The target is a helix-turn-helix transcriptional regulator from Paenibacillus.

Target sequence: MTEQEIYTFIGSNIRRWRISKKWTQDELGVKLEMSRPSISNIEAGRHHISLHLLFRLAVILEISPQELISQ

Starting antibody Fv, numbered sequentially along each chain: VH: EVQLVQSGPEVKKPGASIKVSCRASGYDFTLYLMTWVRQAPGQGLEWMGWIAPFDGRKNSAQKFQGRVTMTTDTSTSTAYMEVRSLRSDDTAVYYCARPSDNYDYDDAFAYWGQGTLVTVSS VL: DIVMTQSPLSLPVTLGQPASISCRSSRGVQRGSGYTFLNWFQQRPGQSPRRLIHNVSNRDSGVPDRFSGSGSRTDFTLKISRVEAEDVGVYYCMQSAGDPYTFGQGTKVEIK

Predicted complex (target, then binder):
């Protein structure tokens, strides 16, 4: 997988888990102290998140980090 | 192009069950909720419930709980809605619908299937 | 459950004239950051519903600009500035702020 494909994959998983919780992007942004456009960029893979942000997302979504990086 | 193609019309007797299918194409099936809405002849629209194909989370309107089962098959990108113990007042057109691509407003029904007429008669 | 009440339920109009449909919710349909989960749908005879408006006033792609939405809190309006023959059908407001999502009763628009 290319670098971009990896972040597109991670972003898609973040979106799937957010939708499963019935949260808007704005509501996830509030939980992360990030703007809605920042969440949109993360979910689209345009923003390449740090490892620290990945772990923060896992905590917020109440999942293991594995759920964001594995198929 | 997003398409939602539903199974064909059916006639059922009271007490039977019906399983309506909705095959999705043109998008990643796991990135959106699937919602079911029905419309009795000459009547308005009635929300039935939603399912998240990604993990199977779902919720249905209280009047349908116990009688309605929503499922998905992600390998075929198909959503299913089953109504058990059919009554004559379950005669309706049943629609599947999906929210728009507009990210933080993904609870609205931007795309609709063509509808499936289910007729319940003795 | 949030009750959505439309008026009028039947709206005969003359071609080229404006039309206005009212929708009232039994409580506010805002959630979180101020997004208002109020939608308008059009259903032409024999067709699936089509969304026209979301977030009170945001037209969906491909919806003619003669359709406009307005309102706040619990009182909302759909307007058609100049009714055309293709606008015949039933119009529904709907809230999606919480489960169950609920529709208004529908307003049948027809040419007189």
């Amino acid at each position: 997988m290319t670098e971009q494909e990896i972040y597109t994959f991670i972003g898609s998983n973040i979106r799937r888990w957010r939708i499963s919780k019935k949260w808007t992007q704005d509501e996830l942004g509030v939980k992360l102290e990030m703007s809605r456009p920042s969440i949109s960029n993360i979910e689209a893979g345009r923003h390449h998140i740090s490892l620290h942000l990945l772990f923060r997302l896992a905590v917020i979504l109440e999942i293991s980090p594995q759920e964001l990086i594995s198929q | 192009e997003v398409q939602l193609v539903q199974s064909g019309p059916e006639v059922k007797k009271p007490g039977a069950s019906i399983k309506v299918s909705c095959r999705a194409s043109g998008y990643d099936f796991t990135l959106y909720l699937m919602t079911w809405v029905r419309q009795a002849p000459g009547q308005g629209l009635e929300w039935m419930g939603w399912i998240a194909p990604f993990d199977g989370r779902k919720n249905s309107a209280q009047k349908f709980q116990g009688r309605v089962t929503m499922t998905t098959d992600t390998s075929t990108s198909t959503a299913y809605m089953e109504v058990r113990s059919l009554r004559s007042d379950d005669t309706a057109v049943y629609y599947c619908a999906r929210p728009s691509d507009n990210y933080d407003y993904d609870d609205a029904f931007a795309y609709w299937g063509q509808g499936t007429l289910v007729t319940v008669s003795s | 459950d949030i009750v959505m009440t439309q008026s009028p339920l039947s709206l005969p109009v003359t071609l080229g004239q404006p039309a206005s449909i009212s929708c009232r919710s039994s409580r506010g349909v805002q959630r979180g950051s101020g997004y208002t989960f109020l939608n308008w749908f059009q259903q032409r005879p024999g067709q699936s519903p089509r969304r026209l408006i979301h977030n009170v006033s945001n037209r969906d792609s491909g919806v003619p600009d003669r359709f406009s939405g307005s309102g706040s809190r619990t009182d909302f309006t759909l307007k058609i500035s100049r009714v055309e023959a293709e606008d015949v059908g039933v119009y529904y407001c709907m809230q999606s702020a919480g489960d169950p999502y609920t529709f208004g009763q529908g307003t049948k628009v027809e040419i007189k």

All structures and effects on binding described here were computed, and none was measured in an experiment.

The first variant, heavy-chain N102D+F109E, was predicted to bind better than the starting design. Neither CDR-H3 position touched the target consistently before or after, so direct contacts did not explain the gain. Added negative charge may have suited the target's arginine-rich surface, though neither substitution could be credited alone. This variant became the reference, the design to build on and compare against.

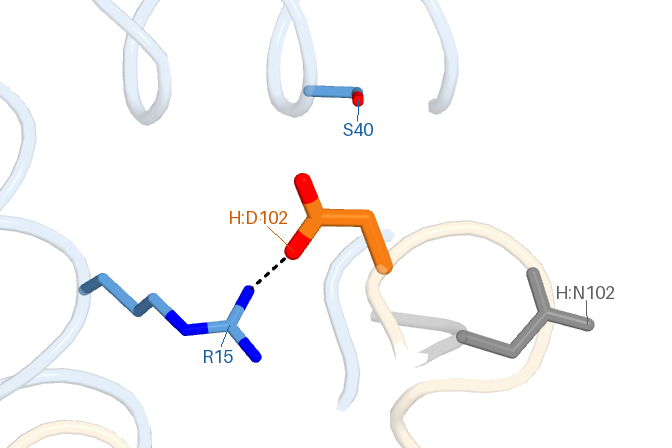
Heavy-chain N102D near target R15 and S40, with the old side chain in gray, the new one in orange and target residues in blue. Only one of the repeated predictions is pictured each time, with dashes for its possible hydrogen bonds; a bond that most other predictions lack is treated as absent in the text.

Heavy-chain T30D appeared in the model to impair binding. In CDR-H1, the threonine's hydrogen bond to target R16 gave way to a salt bridge, and heavy-chain D104 gained another with target R15. However, heavy-chain D106 lost its salt bridge to target R18, and light-chain S33 lost a backbone hydrogen bond to target D26. The new charge pairs apparently did not repay those losses.

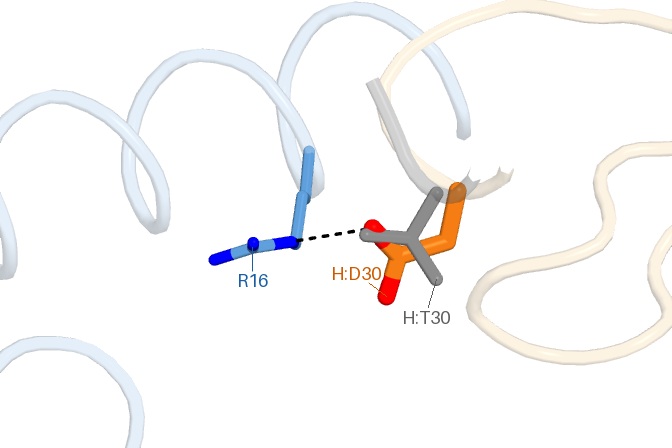
Heavy-chain T30D beside target R16.

With heavy-chain L31P+light-chain D99A, the predicted grip was far looser than the reference's. The leucine had rested against target S12, R15 and R16 and made a backbone hydrogen bond to R15, while the aspartate in CDR-L3 had paired with target K22. Proline restricts the backbone and alanine has no charge, so either could have hurt. The variant could not be placed reliably on the target.

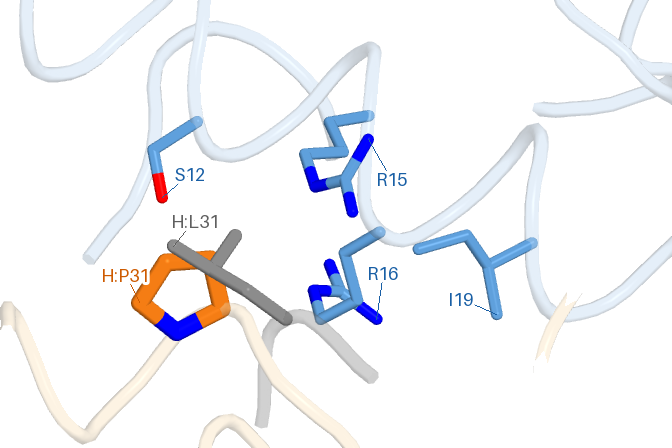
Heavy-chain L31P with target S12, R15, R16 and I19.

Predicted binding with heavy-chain T30R worsened sharply. In place of a hydrogen bond to target R16, the arginine brought a positive charge close to it, probably causing repulsion. Heavy-chain L31 also lost its backbone bond to target R15, and heavy-chain D106 its salt bridge to target R18. Neither charge had served position 30 as well as a small, neutral hydroxyl.

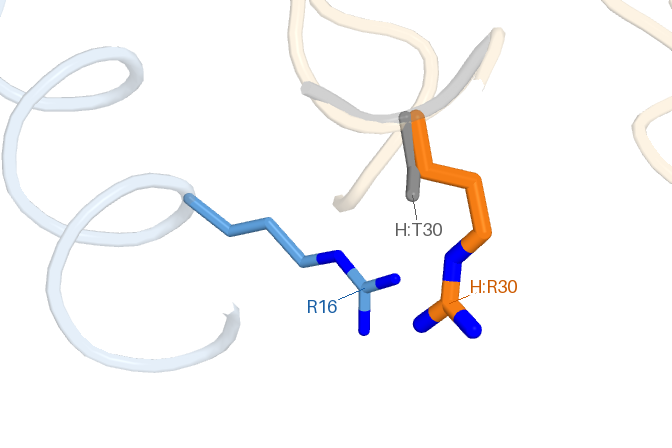
Heavy-chain T30R beside target R16.

When heavy-chain D106E was made, computed binding stayed about the same. The aspartate had formed a salt bridge with target R18 and a hydrogen bond to the backbone of target Q25. The longer glutamate held no consistent contact, while heavy-chain D104 moved against Q25. The old contacts thus seemed dispensable, and the reference was kept.

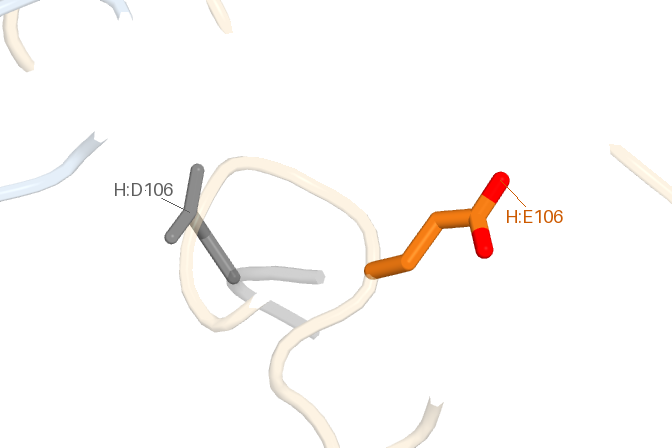
Heavy-chain D106E, with the old binder laid onto the new pose and no target residue near enough to draw.

Heavy-chain L33I+light-chain S33N weakened modeled binding. The leucine had touched both target I19 and K22, but isoleucine, which branches closer to the backbone, reached only K22. In CDR-L1, asparagine kept the backbone hydrogen bond to target D26 but lost the serine's side-chain bond. Either small loss of fit could have been responsible.

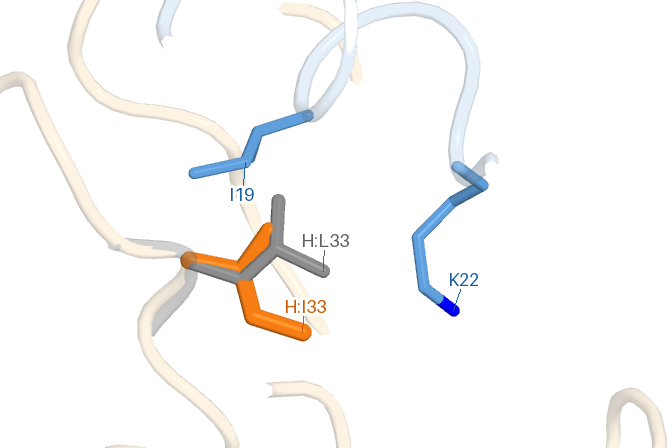
Heavy-chain L33I with target I19 and K22.

The variant carrying heavy-chain D28E+F54S was expected to hold the target much more loosely, and its model settled on no trustworthy arrangement. D28 had formed a salt bridge with target R16, and F54 in CDR-H2 had lain against target R16 and W17. Glutamate kept the charge at a different reach, while serine removed a broad aromatic surface. Disturbing both partners of R16 together may have been too much.

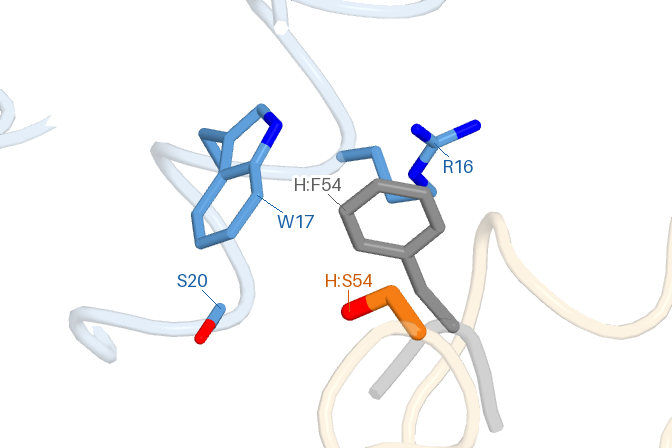
Heavy-chain F54S with target R16, W17 and S20.

With heavy-chain D55N, predicted binding improved. Both side chains hydrogen-bonded to target S20, so the contacts offered no clear explanation. One possibility is that a neutral amide is cheaper to strip of water than a carboxylate with no positive partner. This variant became the reference.

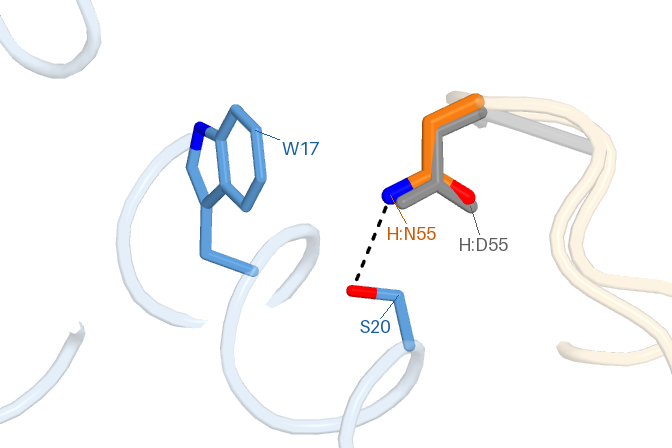
Heavy-chain D55N with target W17 and S20.

Heavy-chain L31F+light-chain Y101E left computed binding about where it was. Phenylalanine preserved the leucine's contacts with target S12, R15 and R16, including the backbone bond. Glutamate turned the tyrosine's hydrogen bond to target K22 into a salt bridge, and light-chain R31 drew against target E27. Both substitutions may have been tolerated, or their effects may have canceled, and neither was kept.

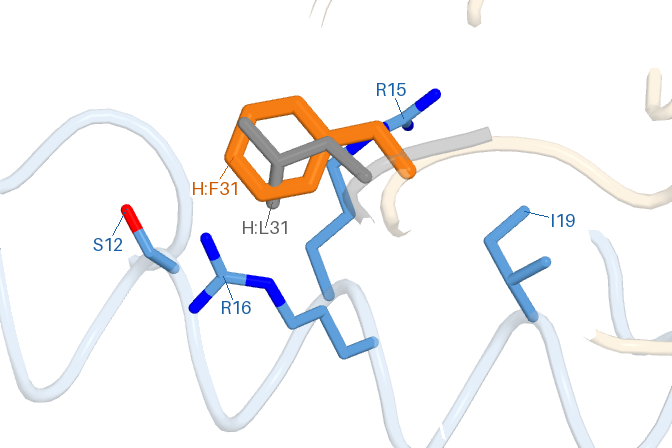
Heavy-chain L31F with target S12, R15, R16 and I19.

Heavy-chain L31H+light-chain G32V appeared in the model to reduce binding. Histidine kept the leucine's contacts and added a hydrogen bond to target S12, and heavy-chain D102 gained a salt bridge with target R15. The glycine had only grazed target D26 and E27, and valine made no lasting contact. Its neighbor, light-chain S33, lost its hydrogen bonds to D26, which may have outweighed the gains.

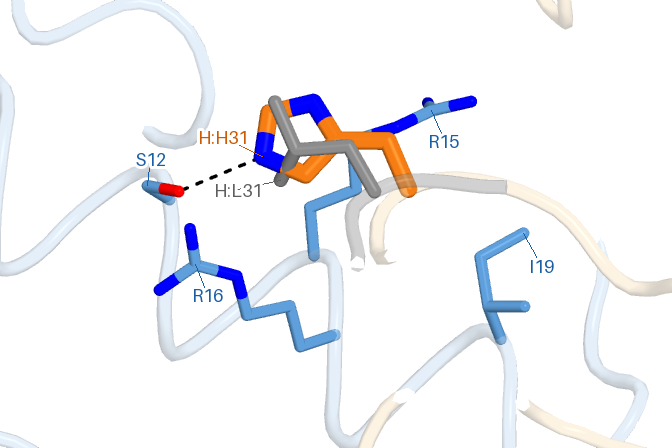
Heavy-chain L31H with target S12, R15, R16 and I19.

Once heavy-chain T30Y+D104N was in place, the predicted hold was far weaker. Tyrosine leaned on target R16 without the threonine's hydrogen bond, and heavy-chain L31 slipped away from target S12. Asparagine stayed against target R36 but could not keep the aspartate's salt bridge. Both positions had given up a polar interaction with an arginine, and their shares of the loss could not be separated.

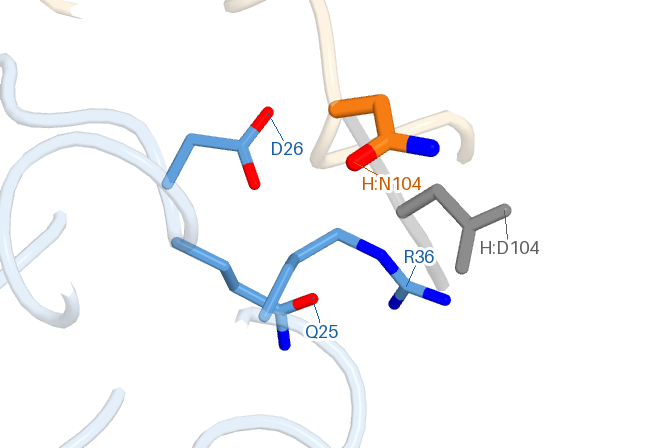
Heavy-chain D104N with target Q25, D26 and R36.

Modeled binding with heavy-chain L31H alone worsened. The histidine again added a hydrogen bond to target S12 while retaining the leucine's contacts, and heavy-chain T30 settled against target R16. Nothing in these contacts accounted for the decline, a reminder that an extra hydrogen bond need not be a net gain.

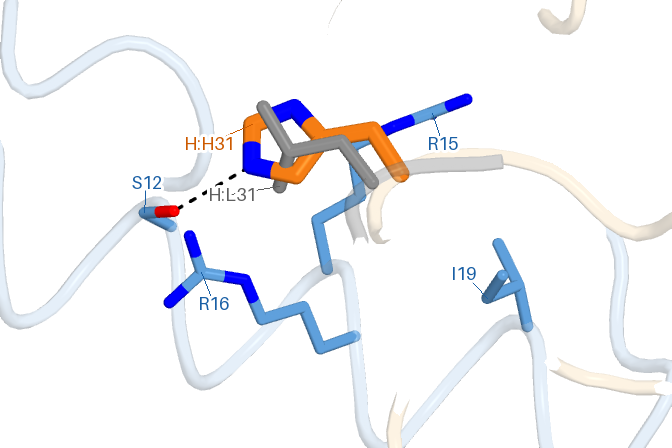
Heavy-chain L31H, as a single substitution, with target S12, R15, R16 and I19.

With heavy-chain L31D+L33Y, predicted binding fell steeply. Aspartate formed a salt bridge with target R16 and kept the backbone bond to target R15, but gave up the leucine's snug fit against those residues and target S12. Tyrosine touched target K22 but not I19, and light-chain S33 lost its backbone bond to target D26. The new charge pair apparently could not replace the lost packing.

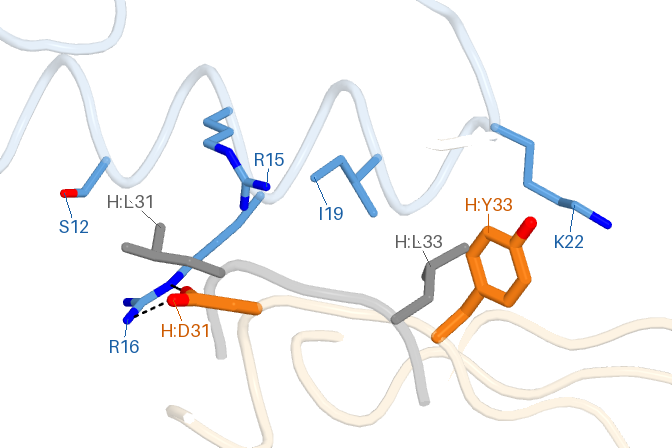
Heavy-chain L31D+L33Y with target S12, R15, R16, I19 and K22.

Heavy-chain W50M+F54Y lowered computed binding. Tyrosine kept the ring against target R16 and W17 and added a hydrogen bond to target N13. Methionine still touched target K22, as tryptophan had, but heavy-chain L33 and light-chain Y101 both lost hold of that lysine. The large tryptophan ring may have helped organize the pocket around K22, although its replacement was not tested alone.

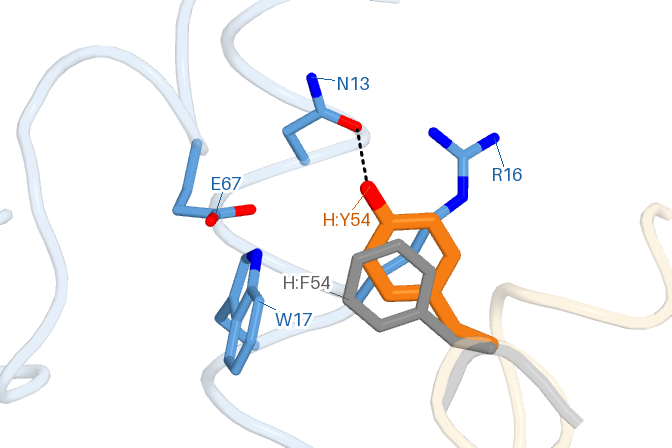
Heavy-chain F54Y with target N13, R16, W17 and E67.

The variant with heavy-chain F54I+D106W was expected to grip more loosely than the reference. Isoleucine still met target R16 and W17, though without a flat aromatic face. D106 only brushed target I19 and W23 in this reference, whereas tryptophan lay against target I19 and K22 and hydrogen-bonded to the W23 backbone. Heavy-chain L31 lost its backbone bond to target R15, so the added bulk may have come at the expense of fit elsewhere.

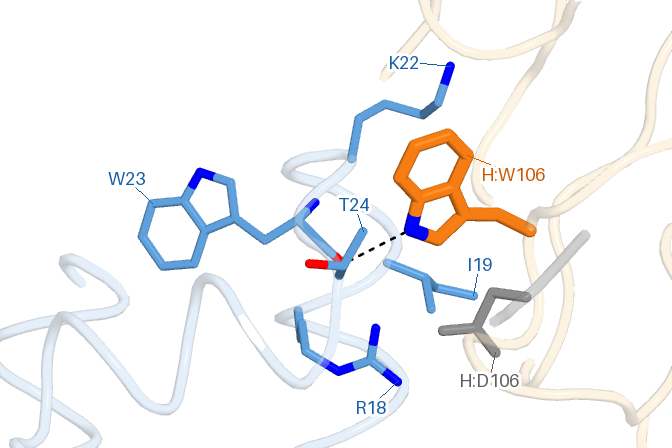
Heavy-chain D106W with target R18, I19, K22, W23 and T24, the old binder laid onto the new pose.

Predicted binding with light-chain G32V alone declined. Valine made no stable contact where glycine had skimmed target D26 and E27. Light-chain S33 again lost its backbone bond to D26, and heavy-chain L33 parted from target I19. Glycine probably allowed a loop shape that a branched side chain resisted.

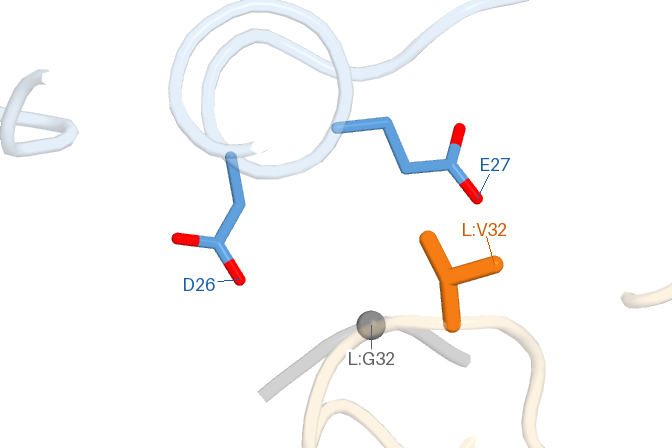
Light-chain G32V with target D26 and E27.

When heavy-chain L31H+P99I was made, modeled binding went up. Histidine added its hydrogen bond to target S12, while position 99 made no sustained target contact as either residue. The binder shifted on the target, however, and heavy-chain D102 gained a salt bridge with target R18 and contact with Q25, although light-chain S33 lost its backbone bond to target D26. Since L31H alone had been unfavorable, P99I made the difference in this pairing, perhaps by letting CDR-H3 reshape. This variant became the reference.

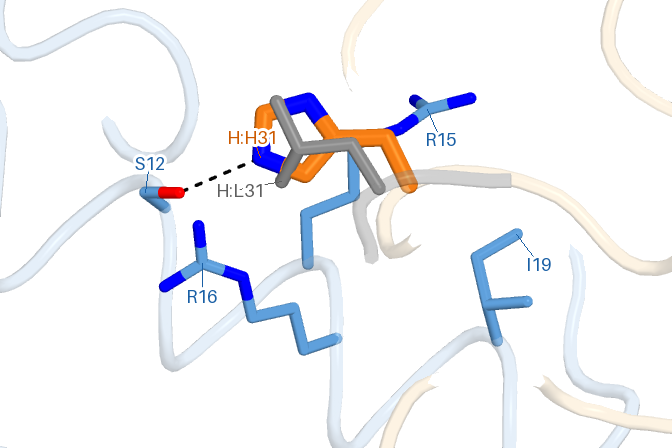
Heavy-chain L31H with target S12, R15, R16 and I19.

Heavy-chain L33W+D102V appeared in the model to impair binding severely. Tryptophan touched target I19 and K22 as leucine had, but valine lost the aspartate's salt bridge to target R18 and its hydrogen bond to the target Q25 backbone. Heavy-chain D104 picked up R18, evidently without making up the deficit. The missing carboxylate, crowding by tryptophan, or both could have been the cause.

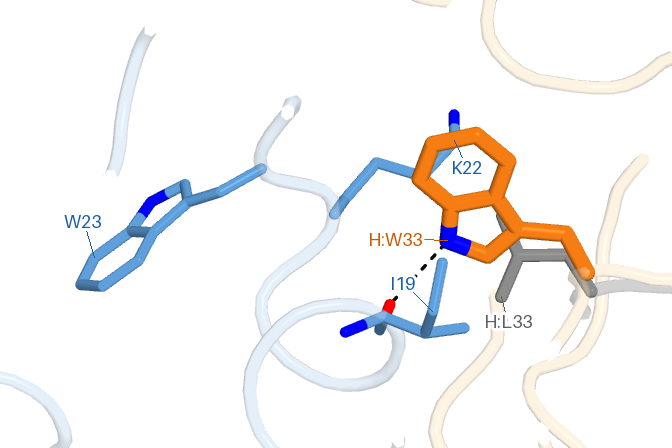
Heavy-chain L33W with target I19, K22 and W23.

The best design overall carried heavy-chain L31H+D55N+P99I+N102D+F109E and an unchanged light chain. It was predicted to bind far better than the start, with a confidently modeled interface.

Final sequence: VH: EVQLVQSGPEVKKPGASIKVSCRASGYDFTHYLMTWVRQAPGQGLEWMGWIAPFNGRKNSAQKFQGRVTMTTDTSTSTAYMEVRSLRSDDTAVYYCARISDDYDYDDAEAYWGQGTLVTVSS VL: DIVMTQSPLSLPVTLGQPASISCRSSRGVQRGSGYTFLNWFQQRPGQSPRRLIHNVSNRDSGVPDRFSGSGSRTDFTLKISRVEAEDVGVYYCMQSAGDPYTFGQGTKVEIK

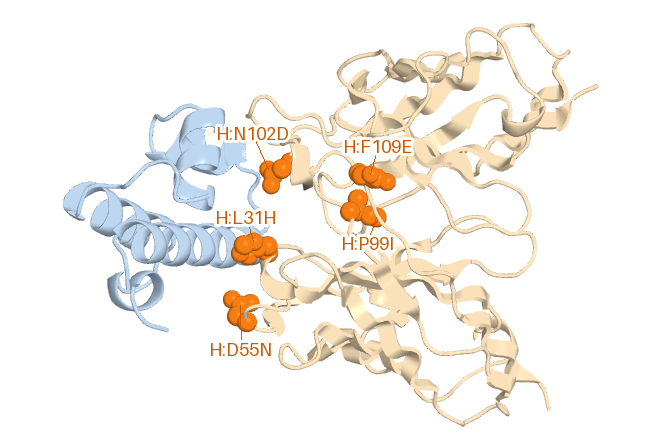
The final complex, with the target in pale blue, the binder in pale orange and side chains that differ from the start as orange spheres.

For this target, the predictions favored an acidic CDR-H3, with heavy-chain D102, D104 and D107 facing target R18, R36 and R15, respectively. Target R16 was best served by heavy-chain D28, a small neutral hydrogen-bonding residue at heavy-chain 30, and the aromatic heavy-chain F54, which also covered target W17. Heavy-chain 31 needed enough bulk to lie along target S12, R15 and R16, with histidine paying off only alongside P99I. At target S20, neutral heavy-chain N55 was preferred to aspartate.

The favored designs surrounded target K22 with heavy-chain L33 and W50 and light-chain D99 and Y101. They also kept light-chain G32 between R31 and S33, which met target E27 and D26. Many of these preferences rested on paired substitutions and remain tentative. The predictions argued against either charge at heavy-chain 30, valine at light-chain 32, and adding a salt bridge or hydrogen bond at the cost of the surrounding fit.